# Minibinder mutations against Cohaesibacter YbeY

The starting design is a 73-residue minibinder that lays two helices against its target, the endoribonuclease YbeY from Cohaesibacter. All structures and binding effects here are computed, not measured.

Target sequence: MSHLSASLPDLDRDLLIESDLWQSLEDLEAVIDRALAAGLAYVTKEEGIAFLPECELSLVFTDDAAIRTLNADHRGKDKATNVLSFPIDEEADPFGPMLGDIVFAYETVERESRDLGVEIRDHLTHLCLHGFLHLLGYDHIEPDEADKMESVEVAILAQLDLPNPYEGTVPLESLD

Starting design: KRTFIEIMLILLKRRLKRRQKKNGLNSDEIYEFAKQSYEYYQKYFPNSKDPDLPGFLNNFEAFYAFILSLAKQ

This is the structural model for those sequences.
């Protein structure tokens, strides 16, 4: 019983919709909840990451204009991007209660899904996992860090029956 | 359309109220919430002369007073 019921933290997510553009994705909450559940289960069991019993994060669904302003203020870039993550403490052990915030820009996410030839819900699933891993201190600045983070993303996506987004001649270069 | 700092303040308020409803917060817990939130904002929005940045984000005593006022609503 105890090993089968090994407790995962209660992850309380807050979804803030700040752009009506996201109305075109009818199952947004389901996509996010499925991605976070898979990500949380994987990092707890396979990566040994410890969490407080109750954790929370917020996800903000906005547009290119808003994220461009945010990207300029935070990263010194005056450009839109697909996703930005704001971890509370990348080196926490255990993590929680607050993990941080993740911000998505609709137009960039939608354009990327078209350019890659993938469904927007599948692209968003990957970006959500990417942002979630950033809250936990995964990064892709150094090559070995990038290899590790990508391998974790691929493993989680495989559990969701989604293909490896890094296979092909041109990797996803817009991930932050 | 809201600015990013307005969005972050909305999230702060929602987070505080959610924790109060779920578990209640004693004064020590409210202080720790304020401290963690203040450090978070200092990390990503360091003291700047941006006219849209609320002044209480640059002063922990003012920020803590703001959190206490929210907790009493």
């Amino acid at each position: 019983m105890s090993h089968l019921s090994a407790s995962l933290p209660d992850l309380d997510r807050d979804l803030l919709i700040e752009s009506d553009l996201w109305q075109s994705l009818e199952d947004l909450e389901a996509v996010i909840d499925r991605a976070l559940a898979a990500g949380l289960a994987y990092v707890t069991k396979e990566e040994g990451i410890a969490f407080l019993p109750e954790c929370e994060l917020s996800l903000v669904f906005t547009d290119d204009a808003a994220i461009r302003t945010l990207n300029a203020d935070h990263r010194g870039k005056d450009k839109a991007t697909n996703v930005l993550s704001f971890p509370i403490d990348e080196e926490a052990d255990p993590f929680g209660p607050m993990l941080g915030d993740i911000v998505f820009a609709y137009e960039t996410v939608e354009r990327e899904s078209r350019d890659l030839g993938v469904e927007i819900r599948d692209h968003l699933t990957h970006l959500c996992l990417h942002g979630f891993l950033h809250l936990l201190g995964y990064d892709h600045i150094e090559p070995d860090e990038a290899d590790k983070m990508e391998s974790v993303e691929v493993a989680i996506l495989a559990q969701l029956d989604l293909p490896n987004p890094y296979e092909g001649t041109v990797p996803l270069e817009s991930l932050d | 359309k809201r600015t990013f700092i307005e969005i972050m303040l909305i999230l702060l308020k929602r987070r505080l109220k959610r924790r109060q409803k779920k578990n209640g917060l004693n004064s020590d817990e409210i202080y720790e919430f304020a401290k963690q939130s203040y450090e978070y904002y200092q990390k990503y929005f360091p003291n700047s002369k941006d006219p849209d940045l609320p002044g209480f984000l640059n002063n922990f005593e003012a920020f803590y007073a703001f959190i206490l006022s929210l907790a009493k609503q």

On binder helix 1, F4, I7 and L11 cover target residues including L70, V60 and L16. Further along, binder R14, R15, R18, R19 and K22 form salt bridges with an acidic stretch of the target that includes D12, D14, E54, E56 and D101. Helix 2 sets binder Y40 and Y44 against target F86 and its neighbours. Each candidate is made from, and compared with, the best design so far, called the parent sequence.

## F4→A/R15→M/R19→Y

Note on F4→A/R15→M/R19→Y: predicted binding goes down sharply. Binder A4 still touches target L70 but no longer reaches V103. Neutral M15 and Y19 give up the salt bridges to target D101 and E56. Lost charge pairing and a smaller hydrophobic contact may both contribute.

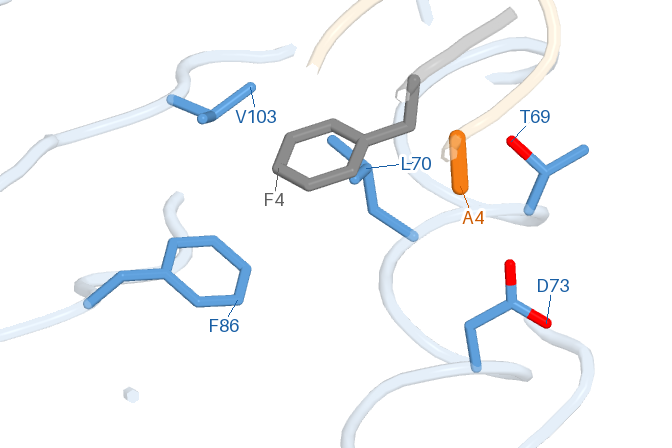
F4→A near target T69, L70, D73 and V103, with the old side chain gray, the new one orange and target residues blue. These views use one predicted model apiece and draw its polar contacts as dashes; a bond that most other predictions lack is treated as absent in the text.

## R2→I/L11→H/R19→E

R2→I/L11→H/R19→E in the binder is expected to lower affinity for the target greatly. The candidate has no reliable modelled placement, so its contacts cannot be read. The arginines had paired with target E18 and E56, and a glutamate at binder position 19 would plausibly repel E56.

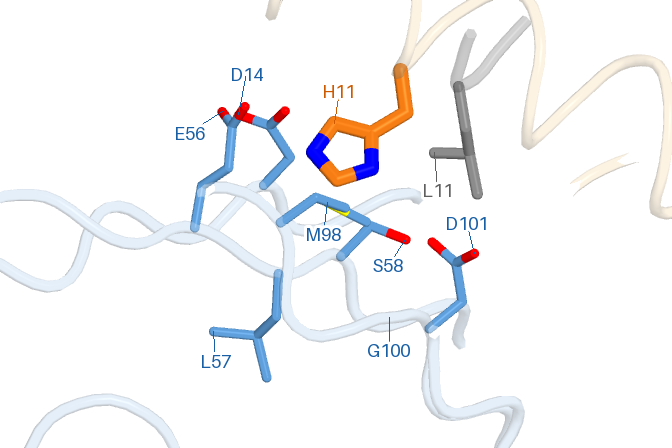
L11→H with target D14, E56, S58 and D101.

## M8→L/L11→R/F45→Y

M8→L/L11→R/F45→Y: a much worse predicted binder. R11 gains a salt bridge to target D101, but puts a charge beside hydrophobic target L16 and V60, where shedding water may be costly. Binder Y45 loses the phenylalanine's contact with target L70, and position 8 contributes little either way.

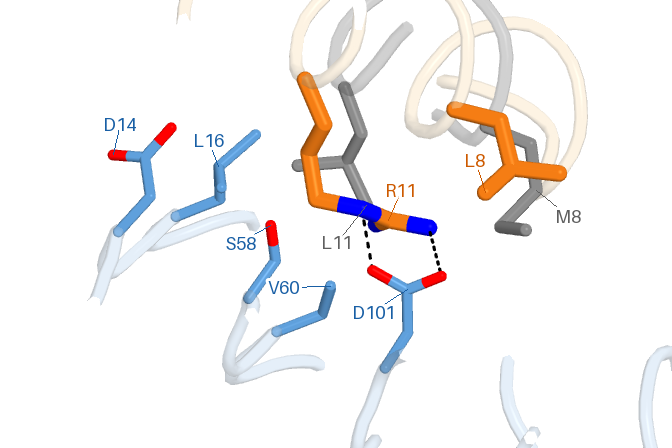
L11→R and M8→L with target L16, S58, V60 and D101.

## R18→Q/Y40→V

With R18→Q/Y40→V in place, the target is predicted to be engaged far worse than by the parent sequence. Binder R18 had bridged target D12, D14 and E56, whereas Q18 holds nothing steadily. Binder V40 keeps only target I88, lacking the ring that lay against F86 and the hydroxyl that bonded to D101 and the F86 backbone. Either loss could be costly.

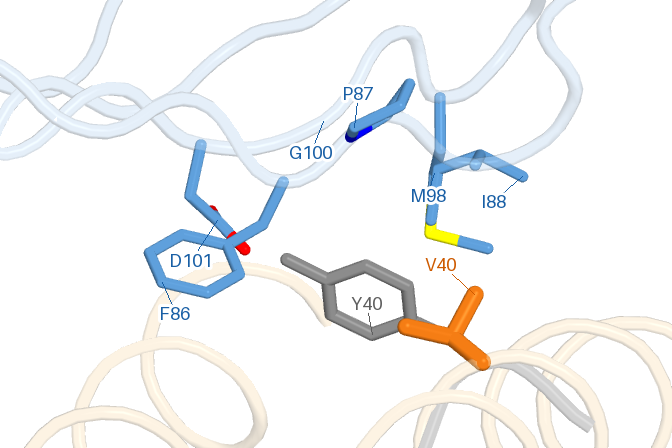
Y40→V with target F86, I88, M98 and D101.

## F4→Y/L11→R/R18→A

Note on F4→Y/L11→R/R18→A: modelled binding drops steeply. Binder Y4 keeps the old ring's contacts and adds target F86, and R11 again pairs with target D101. A18 is too short and uncharged to hold the target's acidic cluster, a loss the new salt bridge does not appear to offset.

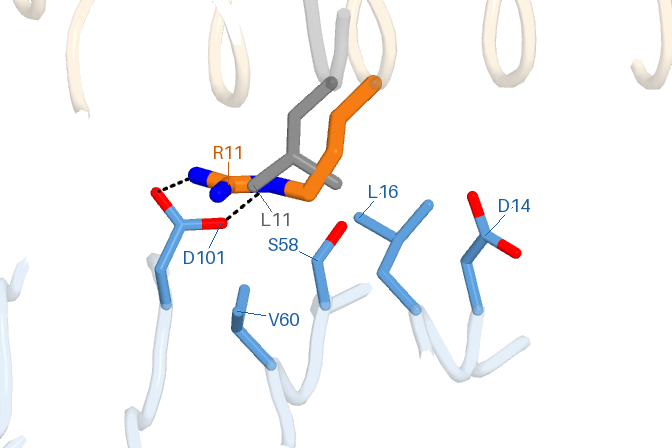
L11→R with target L16, S58, V60 and D101.

## L11→I/R14→L/Y44→K

L11→I/R14→L/Y44→K is expected to weaken affinity considerably. Binder I11 loses target L16, and L14 touches target D14 without the former salt bridge. Binder K44 still reaches target H74 and P87 but leaves F86. Thinner hydrophobic contact on both helices is a possible cause.

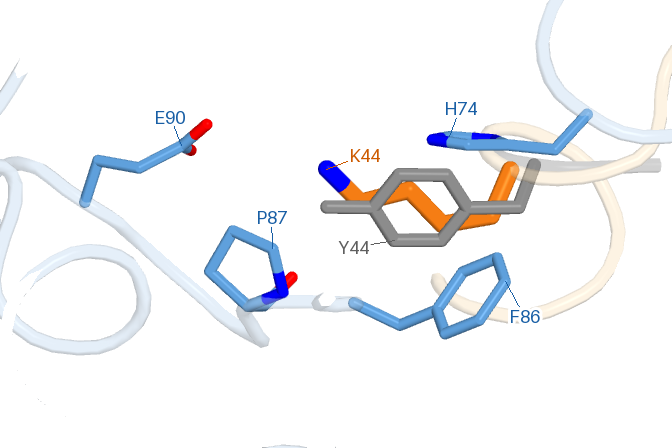
Y44→K with target H74, F86, P87 and E90.

## R18→Y/Y44→F

R18→Y/Y44→F: a worse binder, by prediction. Y18 offers a hydrogen bond to target D12 in place of the arginine's network of salt bridges. Binder F44 stays against target F86 and P87, but loses H74 and the hydrogen bond to the P87 backbone. This pair alone cannot show which mutation matters more.

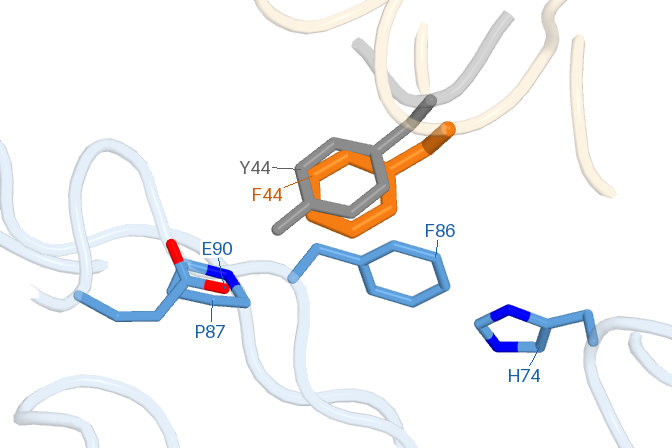
Y44→F with target H74, F86 and P87.

## R19→H/Y40→L/K43→L

With R19→H/Y40→L/K43→L in place, computed engagement is far poorer than for the parent sequence. No trustworthy arrangement of the complex emerges. The replaced residues had supplied salt bridges to target E56 and E90 and hydrogen bonds to target D101, F86 and P87. Leucine side chains can supply neither, and histidine is mostly uncharged.

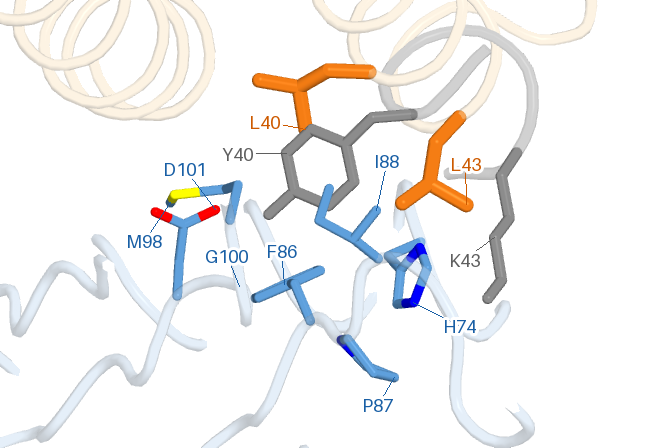
Y40→L and K43→L with target F86, P87, I88 and D101.

## F4→L/K22→R/Y40→R

Note on F4→L/K22→R/Y40→R: predicted binding falls a long way. Binder L4 only grazes target T69, and R22 touches target E54 without the lysine's salt bridges. Binder R40 bonds to target D101 and the F86 backbone but no longer lies against F86 or M98, which suggests that polar bonds alone may not replace the tyrosine.

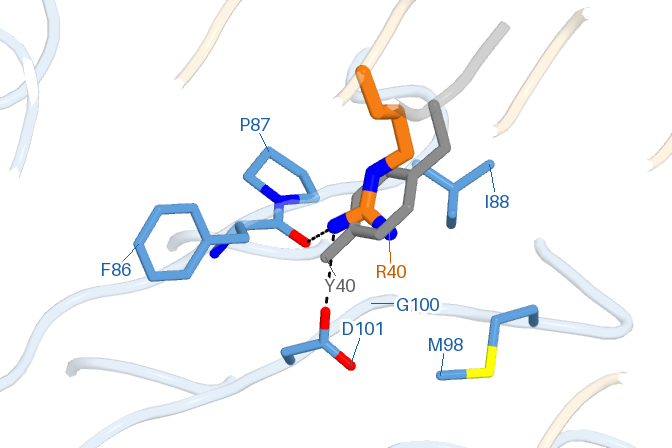
Y40→R with target F86, I88, M98 and D101.

## L11→Q/R19→Y/Q36→F

L11→Q/R19→Y/Q36→F in the binder is expected to reduce affinity substantially. Q11 hydrogen-bonds to target S58 but brings a polar amide against L16 and V60. Binder Y19 again finds no lasting partner, although R15 picks up a salt bridge to target E56. Binder F36 adds contact with target M98, apparently too little to compensate.

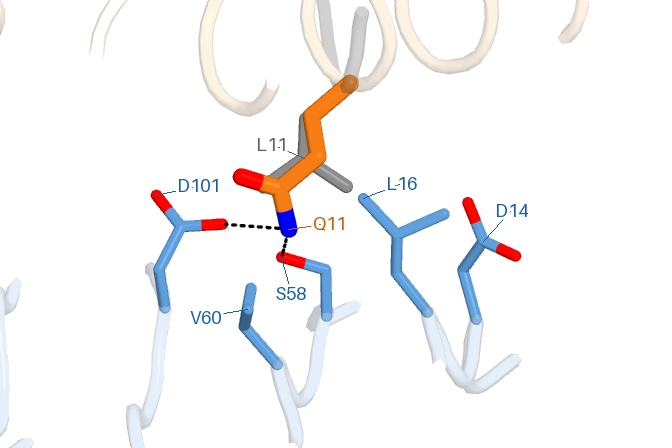
L11→Q with target L16, S58 and V60.

## F4→L/Y44→F

F4→L/Y44→F: essentially no change in predicted binding, and the parent sequence stays. Binder L4 here retains target L70 and V103, while F44 keeps its ring against target H74, F86 and P87. Neither the ring at position 4 nor the hydroxyl at 44 seems essential. By inference, R18→Y is the likelier cause of the decline in R18→Y/Y44→F.

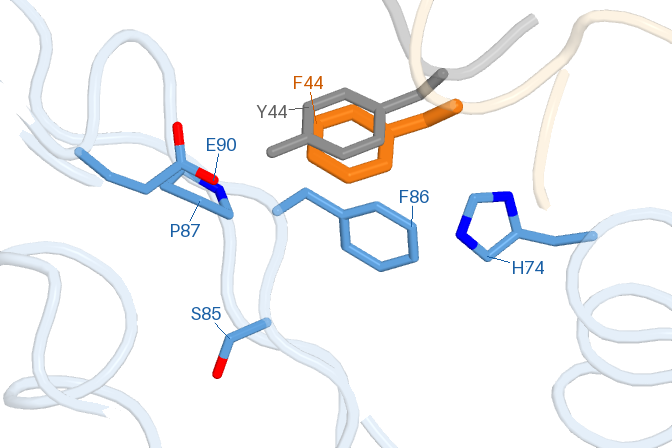
Y44→F with target H74, S85, F86 and P87.

## R18→D/Q36→M

With R18→D/Q36→M in place, the target is expected to be held less well than by the parent sequence. Binder M36 touches target I88 just as the glutamine did. D18 loses the arginine's contacts, and binder R19 and K22 lose their salt bridges to target E56 and E54. A carboxylate facing the acidic cluster probably disturbs its neighbours too.

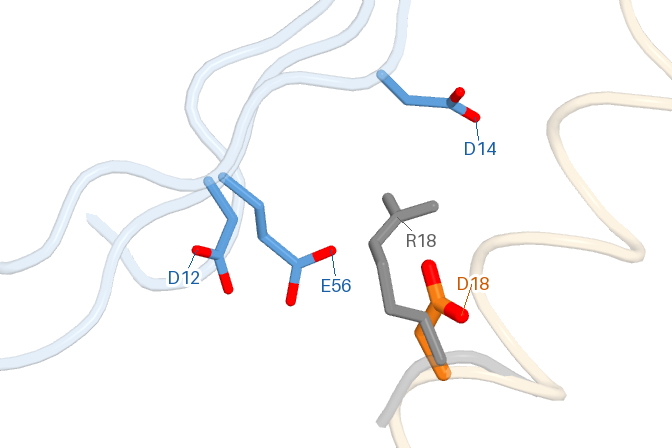
R18→D with target D12, D14 and E56.

## R15→K/S37→M

Note on R15→K/S37→M: predicted binding goes up, and this candidate becomes the parent sequence. Binder K15 leaves target E56 but keeps the D101 salt bridge and the contact with M98. Binder M37 reaches target M98, which the serine did not, and F33 and Q36 join it as Y40 shifts from M98 to P87. Better enclosure of that loop methionine is a plausible explanation, though neither mutation is tested alone.

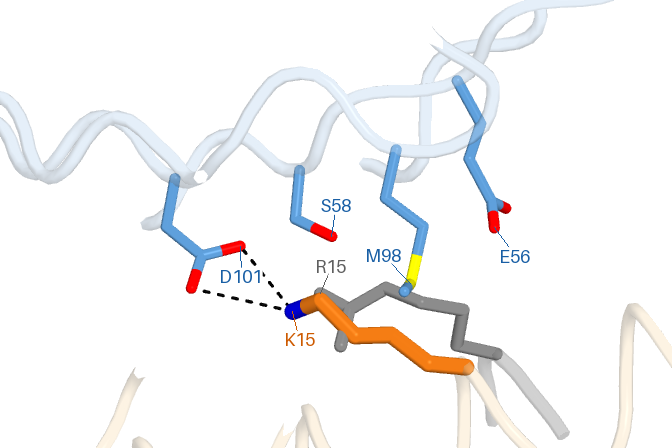
R15→K with target E56, S58, M98 and D101.

## K1→R/L11→I/R14→H

K1→R/L11→I/R14→H is expected to lower affinity markedly relative to the new parent sequence. Binder R1 merely brushes the target, and H14 exchanges the salt bridge to target D14 for a hydrogen bond while also touching L16. Binder I11 keeps target V60 but loses L16 and S58. Both isoleucine variants lose L16, hinting that leucine's shape fits better.

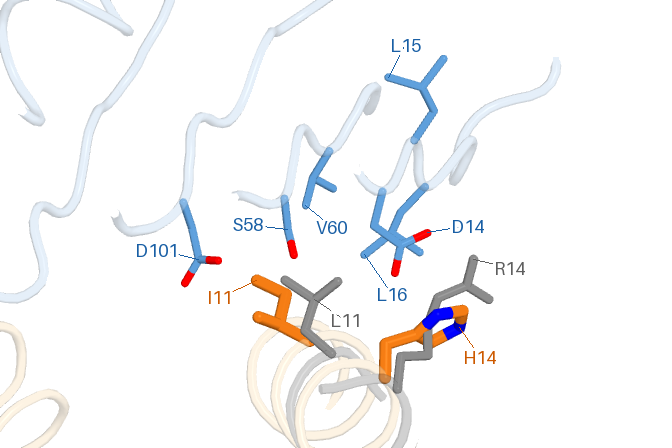
L11→I and R14→H with target D14, L16, S58 and V60.

## F4→N/R14→L/P46→L

F4→N/R14→L/P46→L: a better predicted binder, carried forward as the parent sequence. N4 stays against target L70 and adds a hydrogen bond to the A66 backbone. In the binder loop, L46 makes a backbone-to-backbone hydrogen bond with target D73, perhaps helped by removing proline, which has no amide hydrogen.

Binder L14 gives up its salt bridge to target D14, while R18 fits more closely against target D12 and E56. R14→L also appears in a much weaker candidate, so that bridge looks dispensable, but the leucine cannot be credited with the gain.

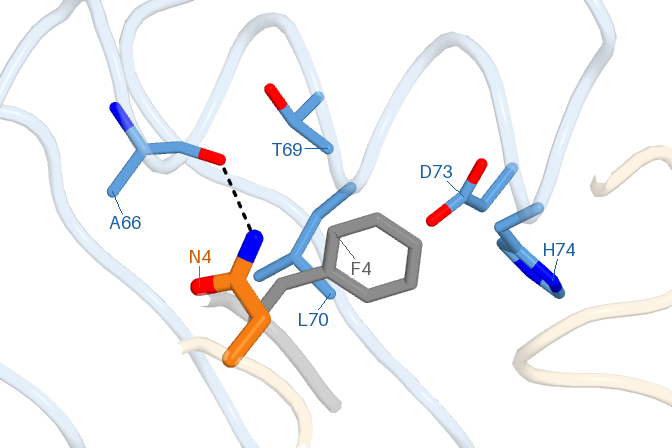
F4→N with target A66, T69, L70 and D73.

## N4→L/N47→A

With N4→L/N47→A in place, modelled engagement is far worse than for the parent sequence. Binder L4 still touches target L70 but cannot make the side-chain hydrogen bond to A66. Binder N47 had bonded to the backbones of target D73 and H74 and rested against G76, and A47 keeps none of this. Since leucine at position 4 was tolerated in an earlier background, the loop may account for much of the loss, but the two are not separated.

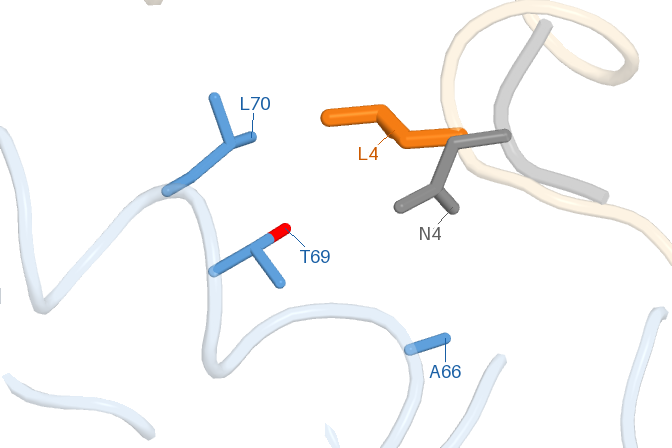
N4→L with target A66, T69 and L70.

## The overall best design

The best design combines R15→K/S37→M with F4→N/R14→L/P46→L. It is predicted to bind far better than the starting design, with a confidently modelled interface.

Final sequence: KRTNIEIMLILLKLKLKRRQKKNGLNSDEIYEFAKQMYEYYQKYFLNSKDPDLPGFLNNFEAFYAFILSLAKQ

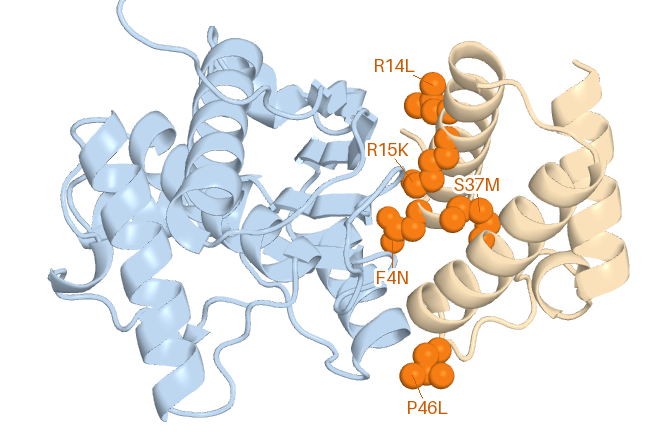
The whole final complex, with the target pale blue, the binder pale orange and side chains that differ from the start as orange spheres.

## What this target wants from a binder

Every candidate combines mutations, so preferences at single positions are inferred. The predictions favor positive charge along binder helix 1: R18 against target D12, D14 and E56, flanked by R19 and K22, with K15 paired to target D101. Position 14 can do without its charge.

They also favor hydrophobic contact, with binder L11 over target L16 and V60, and binder M37 and F33 around target M98. Binder position 40 suits tyrosine, whose ring meets target F86 and I88 while its hydroxyl makes hydrogen bonds. Position 44 suits an aromatic ring, either tyrosine or phenylalanine.

At the target helix spanning A66 to H74, the predictions favor hydrogen bonds to the backbone, made by binder N4, L46 and N47. Changes to avoid are neutral or acidic residues at binder positions 18 and 19, polar, charged or β-branched residues at 11, loss of the tyrosine at 40, and removal of N4 and N47 together.